# Mutating a minibinder against prefoldin subunit 2

The starting design was a helical, 72-residue minibinder set against prefoldin subunit 2 from saccharomyceta. All structures and binding effects described here were computed, and none was measured.

Target: MSQQITQRKQQELQLQYTNYKNGLQQIAQKIGDVEQEAEEHKLVLETLEPLSGDRKCFRMINGVLVERTVKDVVPALKTNSEGLKKVLEDLVKQYNSKQQEMEKWKKKNNIQVVQQ

Starting design: SREILEILEEFGERAPRLRRFVRRHRERLERIVASGDPEEAARAIGQLLKESGELSSEQINAYSAAFAAVSQ

Predicted structure:
């Protein structure tokens, strides 16, 4: 009975550790995805900003490409880029919070991680 | 018209998912840019990006804006 309870507790702690690690990995992947999208917006803005505002370009609206001009599209891309920066800031906060939560959990349960 | 493909390759140096798209669809992209008007080529590439499902609508939106603008 005592040995079975100790083994069950160890299995529960291992599952909790795996859940923390997986959650951190998922947030980190999302951070990388958002960083890449922000870089892509930066690339396009660098290309469009020196051009005439009257130049034709496209905008995807509800899955359909619609003809627009540079002067119409640049403000929309800037708004999207600012939105991506805010999403990134929030994701970094989430990552740091989850990491701090995991460290507190490790201390509370006297957890030592063995790297392989 | 070849400027669009050059821009795609240039962006791909800093955008891995776009680089992958260009490599996977190279033959189709070359036919599109060779076959006609640069504006129609930019539109066709935007549609191919959408159909491929490899990029989000916002990524396609950003890239499609650049393709048409630089092809004029």
């Amino acid at each position: 009975m005592s040995q079975q309870i100790t083994q069950r507790k160890q299995q529960e702690l291992q599952l909790q550790y795996t859940n923390y690690k997986n959650g951190l990995q998922q947030i980190a992947q999302k951070i990388g995805d958002v960083e890449q999208e922000a870089e892509e917006h930066k690339l396009v803005l660098e290309t469009l900003e020196p051009l005439s505002g009257d130049r034709k370009c496209f905008r995807m609206i509800n899955g359909v490409l619609v003809e627009r001009t540079v002067k119409d599209v640049v403000p929309a891309l800037k708004t999207n880029s600012e939105g991506l920066k805010k999403v990134l800031e929030d994701l970094v906060k989430q990552y740091n919070s989850k990491q701090q939560e995991m460290e507190k959990w490790k201390k509370k349960n006297n957890i030592q991680v063995v790297q392989q | 018209s070849r400027e669009i493909l050059e821009i795609l390759e240039e962006f791909g140096e800093r955008a891995p998912r776009l680089r992958r798209f260009v490599r996977r669809h190279r033959e189709r992209l070359e036919r599109i840019v060779a076959s006609g008007d640069p504006e129609e080529a930019a539109r066709a590439i935007g549609q191919l990006l959408k159909e491929s499902g490899e990029l989000s609508s916002e990524q396609i939106n950003a890239y499609s804006a650049a393709f048409a603008a630089v092809s004029q």

The binder covered two neighboring surfaces. Its Phe11, Arg14, Arg17, Gln59 and Tyr63 faced a target helix where acidic residues surrounded the hydrophobic Leu43 and Val44. Its third helix lay against the target strands carrying Phe58 and Met60, and its alanine-rich fourth helix touched both surfaces. This design was the first parent sequence, meaning the best so far, from which each mutant was made.

1. Binder Phe11 to Tyr with Ala69 to Asp ranked lower than the parent sequence. Phe11 had rested on target Leu43 and Val44, and Ala69 had made backbone hydrogen bonds with target Arg55 and Lys56. No reliable pose emerged, so a penalty for burying polar groups was only a possible explanation.

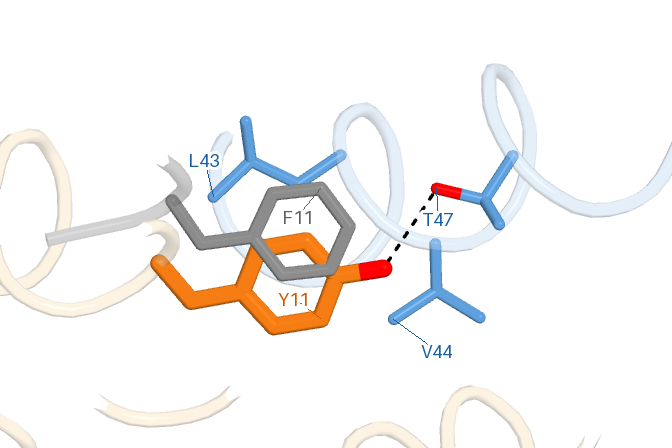
Binder Phe11 to Tyr near target Leu43, Val44 and Thr47, with the old side chain gray, the new one orange and target residues blue. Each close-up shows one of several predicted models, with close polar atoms joined by dashes; some don't hold up in repeat predictions, and the text doesn't count them.

2. Binder Phe11 to Gln with Gln59 to Arg was predicted to weaken binding greatly. Gln59 had touched target Glu37 and hydrogen-bonded to Glu40. The mutant could not be placed confidently, but a second setback involving Phe11 suggested that the target's hydrophobic patch preferred a nonpolar ring.

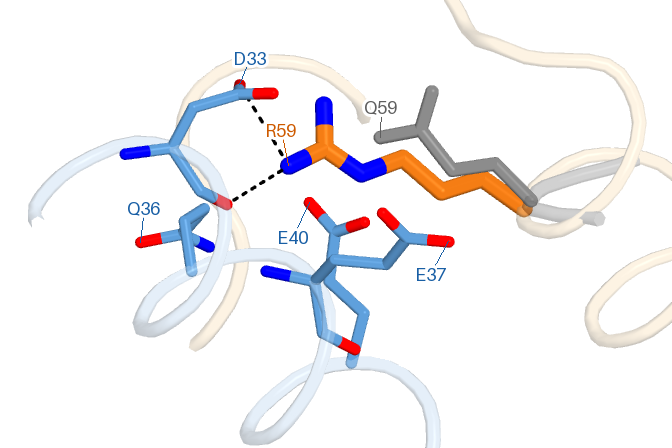
Binder Gln59 to Arg near target Asp33, Glu37 and Glu40.

3. Binder Arg14 to Glu with Ala69 to Gln ranked far lower. Arg14 had formed salt bridges with target Glu39 and Glu46, so reversing its charge plausibly brought repulsion. Glutamine may also have crowded position 69, though the pose was too uncertain to tell.

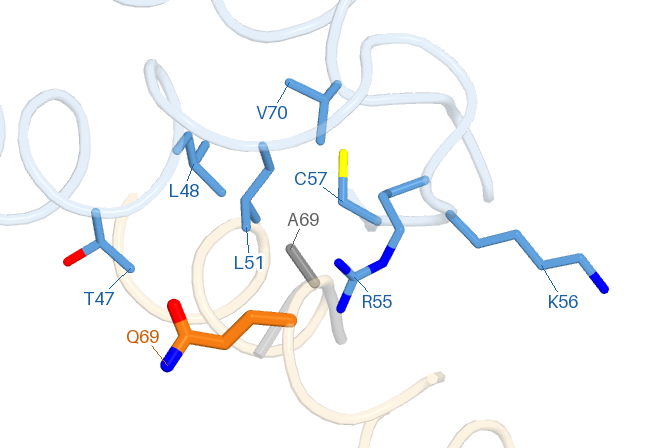
Binder Ala69 to Gln among target Leu48, Leu51, Arg55 and Lys56.

4. Binder Ala42 to Leu, Tyr63 to Lys and Ala66 to Ile together underperformed badly in silico. The alanines had touched target Phe58 and Val44, respectively, while Tyr63 had hydrogen-bonded to target Glu40. Added bulk or the missing ring could have been responsible, and no dependable pose was available to distinguish them.

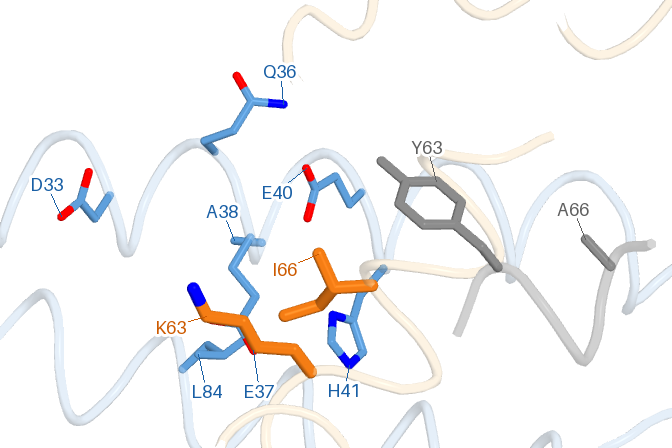
Binder Ala66 to Ile and Tyr63 to Lys, overlaid on the parent's pose near target Glu37, Glu40 and His41.

5. Binder Val70 to Phe with Gln72 to Tyr was expected to hurt binding. Phe70 gained packing against target Thr47, but Tyr72 lacked glutamine's contact with target Arg55 and its hydrogen bond to the Lys56 backbone. Binder Glu39 also lost its salt bridge to that lysine. The extra packing apparently did not repay these losses.

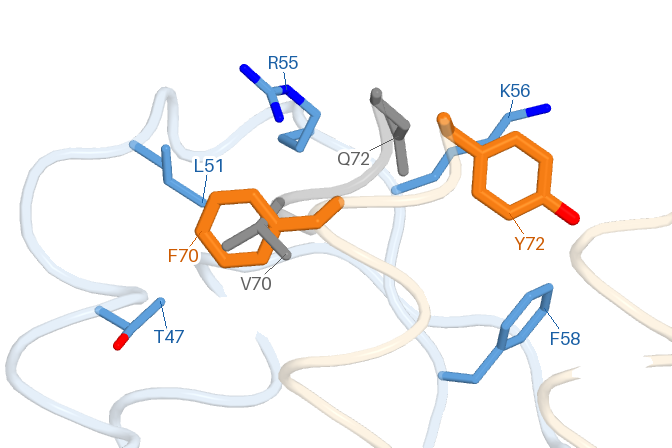
Binder Gln72 to Tyr and Val70 to Phe near target Thr47, Arg55 and Lys56.

6. Binder Ala15 to Ile with Gly46 to Tyr ranked lower. Ile15 reached target Gln36 and Leu43 as well as Glu40, and Tyr46 met target Met60. However, binder Arg14 lost its backbone hydrogen bond and binder Glu39 its salt bridge, hinting that the larger side chains disturbed the fit.

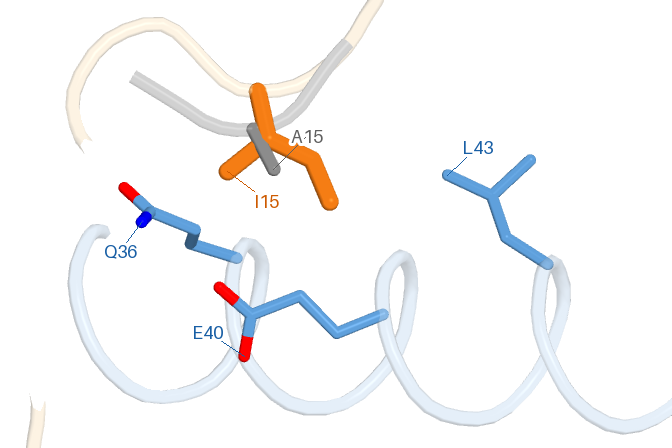
Binder Ala15 to Ile beside target Gln36, Glu40 and Leu43.

7. Binder Arg43 to Ala with Ala66 to Ser left predicted binding about unchanged and was not kept. Position 43 gave up packing with target Phe58 and a salt bridge to Glu67, while position 66 loosened its contact with target Val44. Those interactions therefore seemed dispensable here.

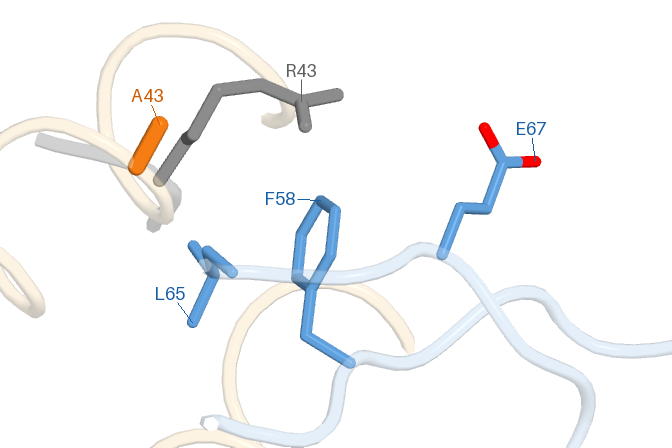
Binder Arg43 to Ala beside target Phe58, Leu65 and Glu67.

8. Binder Ala65 to Leu with Gln72 to Ser was predicted to weaken binding sharply. Ala65 had sat against target Cys57, where leucine may not have fitted, and serine may have been too short to reach the target Lys56 backbone. Without a trustworthy pose, both explanations remained tentative.

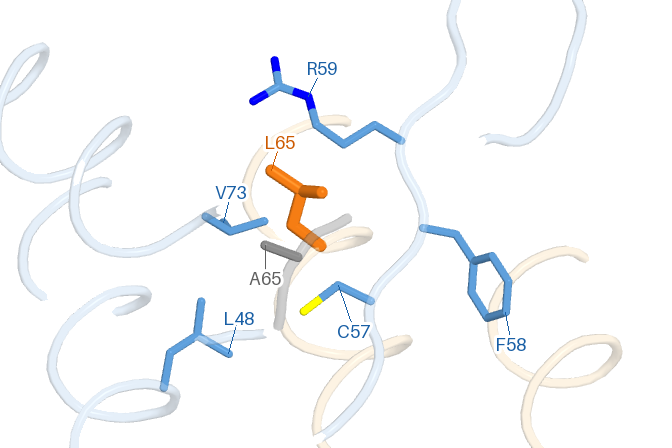
Binder Ala65 to Leu among target Leu48, Cys57, Phe58 and Val73.

9. Binder Gln59 to Arg, Asn61 to Asp and Ser64 to Ala together ranked higher, and this mutant became the parent sequence. Binder Arg59 formed a salt bridge with target Glu40 in place of a hydrogen bond. Asp61 kept the hydrogen bond to the target Met60 backbone and added a salt bridge to the target's own Arg59, while position 64 remained peripheral. Better charge pairing was a plausible cause, and the result cast further suspicion on Phe11 to Gln in mutant 2.

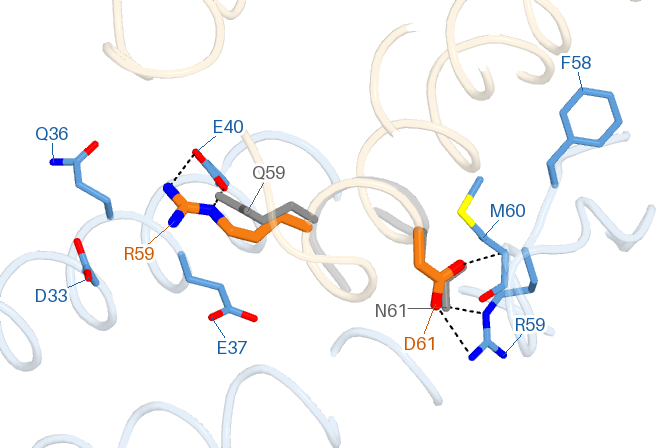
Binder Asn61 to Asp and Gln59 to Arg near target Glu37, Glu40, Arg59 and Met60.

10. Binder Glu39 to Asn with Gln72 to Phe underperformed in silico. Asn39 lost the salt bridge to target Lys56, and Phe72 lay against target Lys56 and Phe58 without glutamine's hydrogen bond. As in mutant 5, aromatic packing seemed a poor substitute for polar contacts at this lysine.

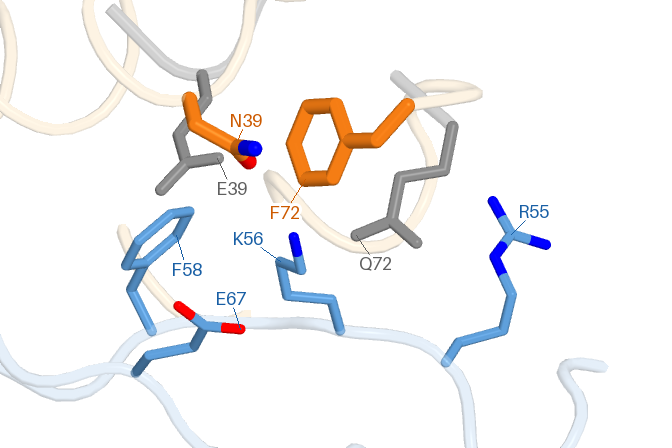
Binder Glu39 to Asn and Gln72 to Phe near target Lys56, Phe58 and Glu67.

11. Binder Ile4 to Leu with Asp61 to Asn ranked about level with the parent sequence, which was retained. Neither residue at position 4 made lasting contact with the target. Asn61 lost the salt bridge but still hydrogen-bonded to the target Met60 backbone, suggesting that the bridge had contributed little to mutant 9.

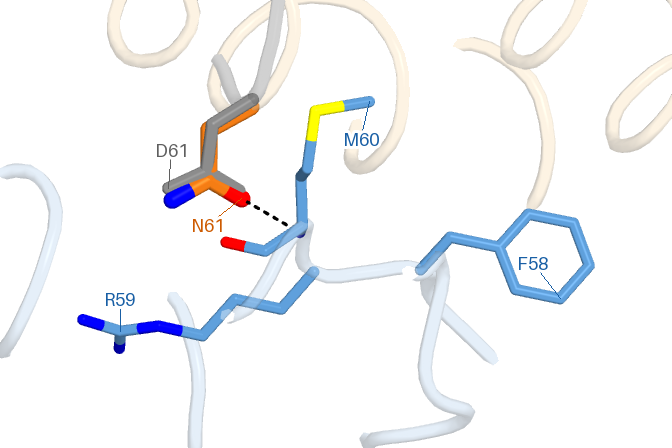
Binder Asp61 to Asn beside target Phe58, Arg59 and Met60.

12. Binder Ile7 to Leu with Ala68 to Gly was predicted to strengthen binding greatly, and both mutations entered the parent sequence. Leu7 now brushed target Thr47, while Gly68 largely gave up alanine's packing against target Cys57 and Phe58. Binder Arg59 gained a salt bridge to target Asp33, but binder Glu39 lost its own to target Lys56. Removing a methyl group may have let the helix settle, although the contacts did not explain so large a gain.

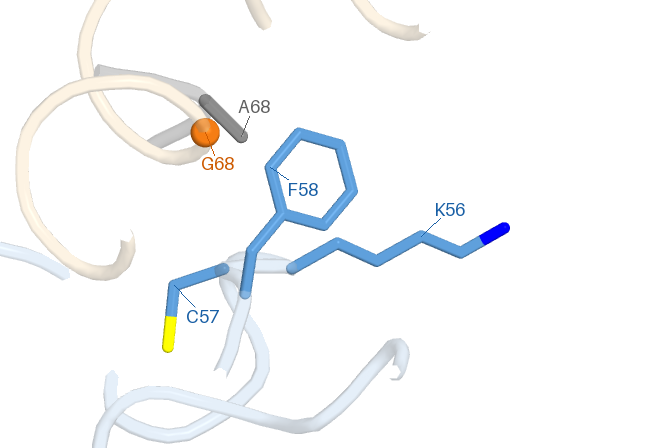
Binder Ala68 to Gly beside target Lys56, Cys57 and Phe58.

13. Binder Asp61 to Asn with Ala65 to Pro ranked lower. Ala65 had shared a backbone hydrogen bond with target Phe58, whereas Pro65 touched target Val73 instead. Asn61 lost contact with target Arg59, but that mutation had been tolerated earlier. Proline, which lacks an amide hydrogen and distorts helices, was the likelier cause.

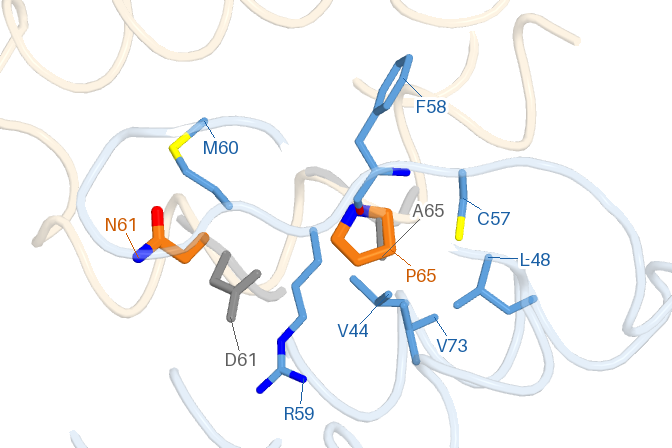
Binder Ala65 to Pro and Asp61 to Asn near target Phe58, Arg59, Met60 and Val73.

14. Binder Glu58 to Tyr with Ala62 to Tyr was expected to hurt binding severely. Tyr58 leaned on target Glu37, and Tyr62 kept alanine's contact with target His41 while adding a hydrogen bond to Glu40. These gains did not account for the drop, though a large ring at position 62 might have strained the fit.

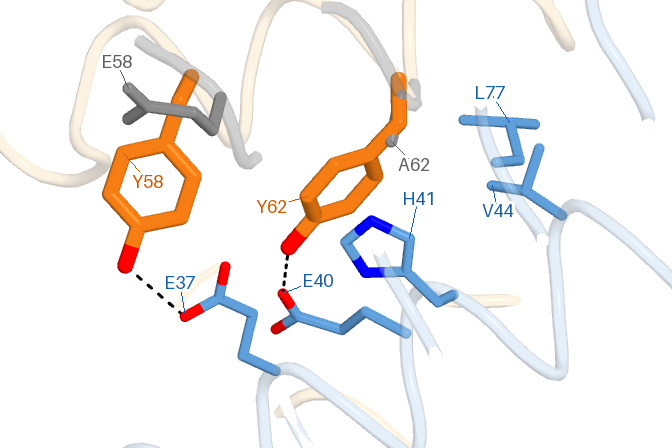
Binder Ala62 to Tyr and Glu58 to Tyr near target Glu37, Glu40 and His41.

15. Binder Arg14 to Val, Ser56 to Thr and Asp61 to Ser together ranked far lower. Val14 still touched target Leu43 but lost the salt bridges to target Glu39 and Glu46. Ser61 kept its hydrogen bond without the salt bridge, and position 56 stayed marginal. Alongside mutants 3 and 11, this pointed to Arg14 as the probable main loss.

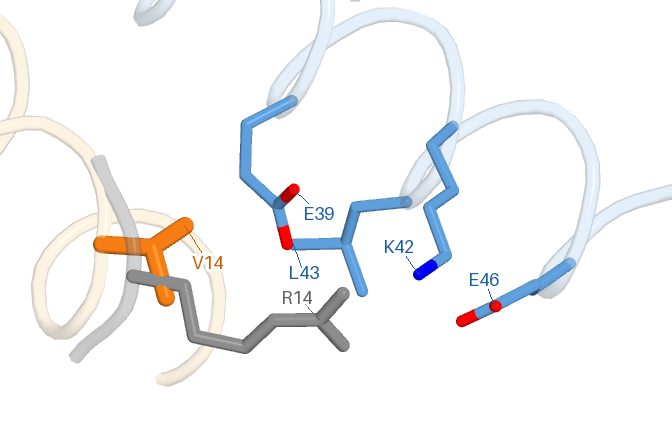
Binder Arg14 to Val beside target Glu39, Lys42, Leu43 and Glu46.

16. Binder Gly46 to Ala with Ile60 to Val outperformed the parent sequence in silico and replaced it. Both positions had only grazed the target, but now Ala46 met target Leu65 and Val60 met target Met60. Binder Arg43 and Lys50 also gained packing on the strands, although binder Ala42 and Ala65 lost contacts with target Phe58. The small changes in size probably gave a closer hydrophobic fit.

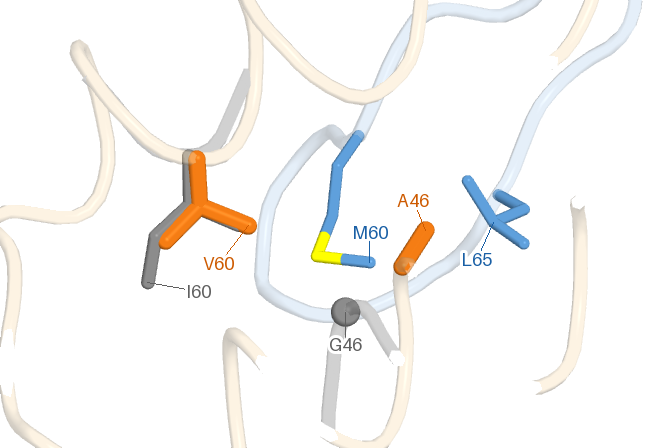
Binder Gly46 to Ala and Ile60 to Val beside target Met60 and Leu65.

Mutant 16 was the best design overall, ranking far higher than the start, with a confidently predicted interface. It carried Ile7 to Leu, Gly46 to Ala, Gln59 to Arg, Ile60 to Val, Asn61 to Asp, Ser64 to Ala and Ala68 to Gly.

Final design: SREILELLEEFGERAPRLRRFVRRHRERLERIVASGDPEEAARAIAQLLKESGELSSERVDAYAAAFGAVSQ

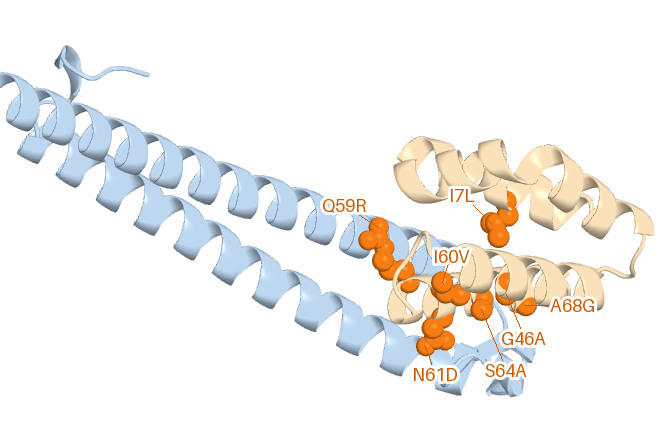
The final complex, with the target pale blue, the binder pale orange and side chains that differ from the start as orange spheres.

Along the target's acidic helix, the predictions favored arginines at binder positions 14 and 59, with Phe11 covering target Leu43 and Val44 and binder Tyr63 hydrogen-bonding to target Glu40. Along the strands, they favored compact nonpolar residues at binder positions 46 and 60, Asp or Asn at 61 to reach the target Met60 backbone, and binder Glu39 and Gln72 beside target Lys56. Because mutations always came in groups, each preference remained an inference.

The predictions also favored a small-sided face on the binder's fourth helix, with alanine at 62, 65 and 69, alanine or serine at 66, and glycine at 68, which arrived together with Leu7 in the first helix. They argued against bulk or proline on that face, polar replacements for Phe11, aromatic residues at 72 and loss of the positive charge at 14.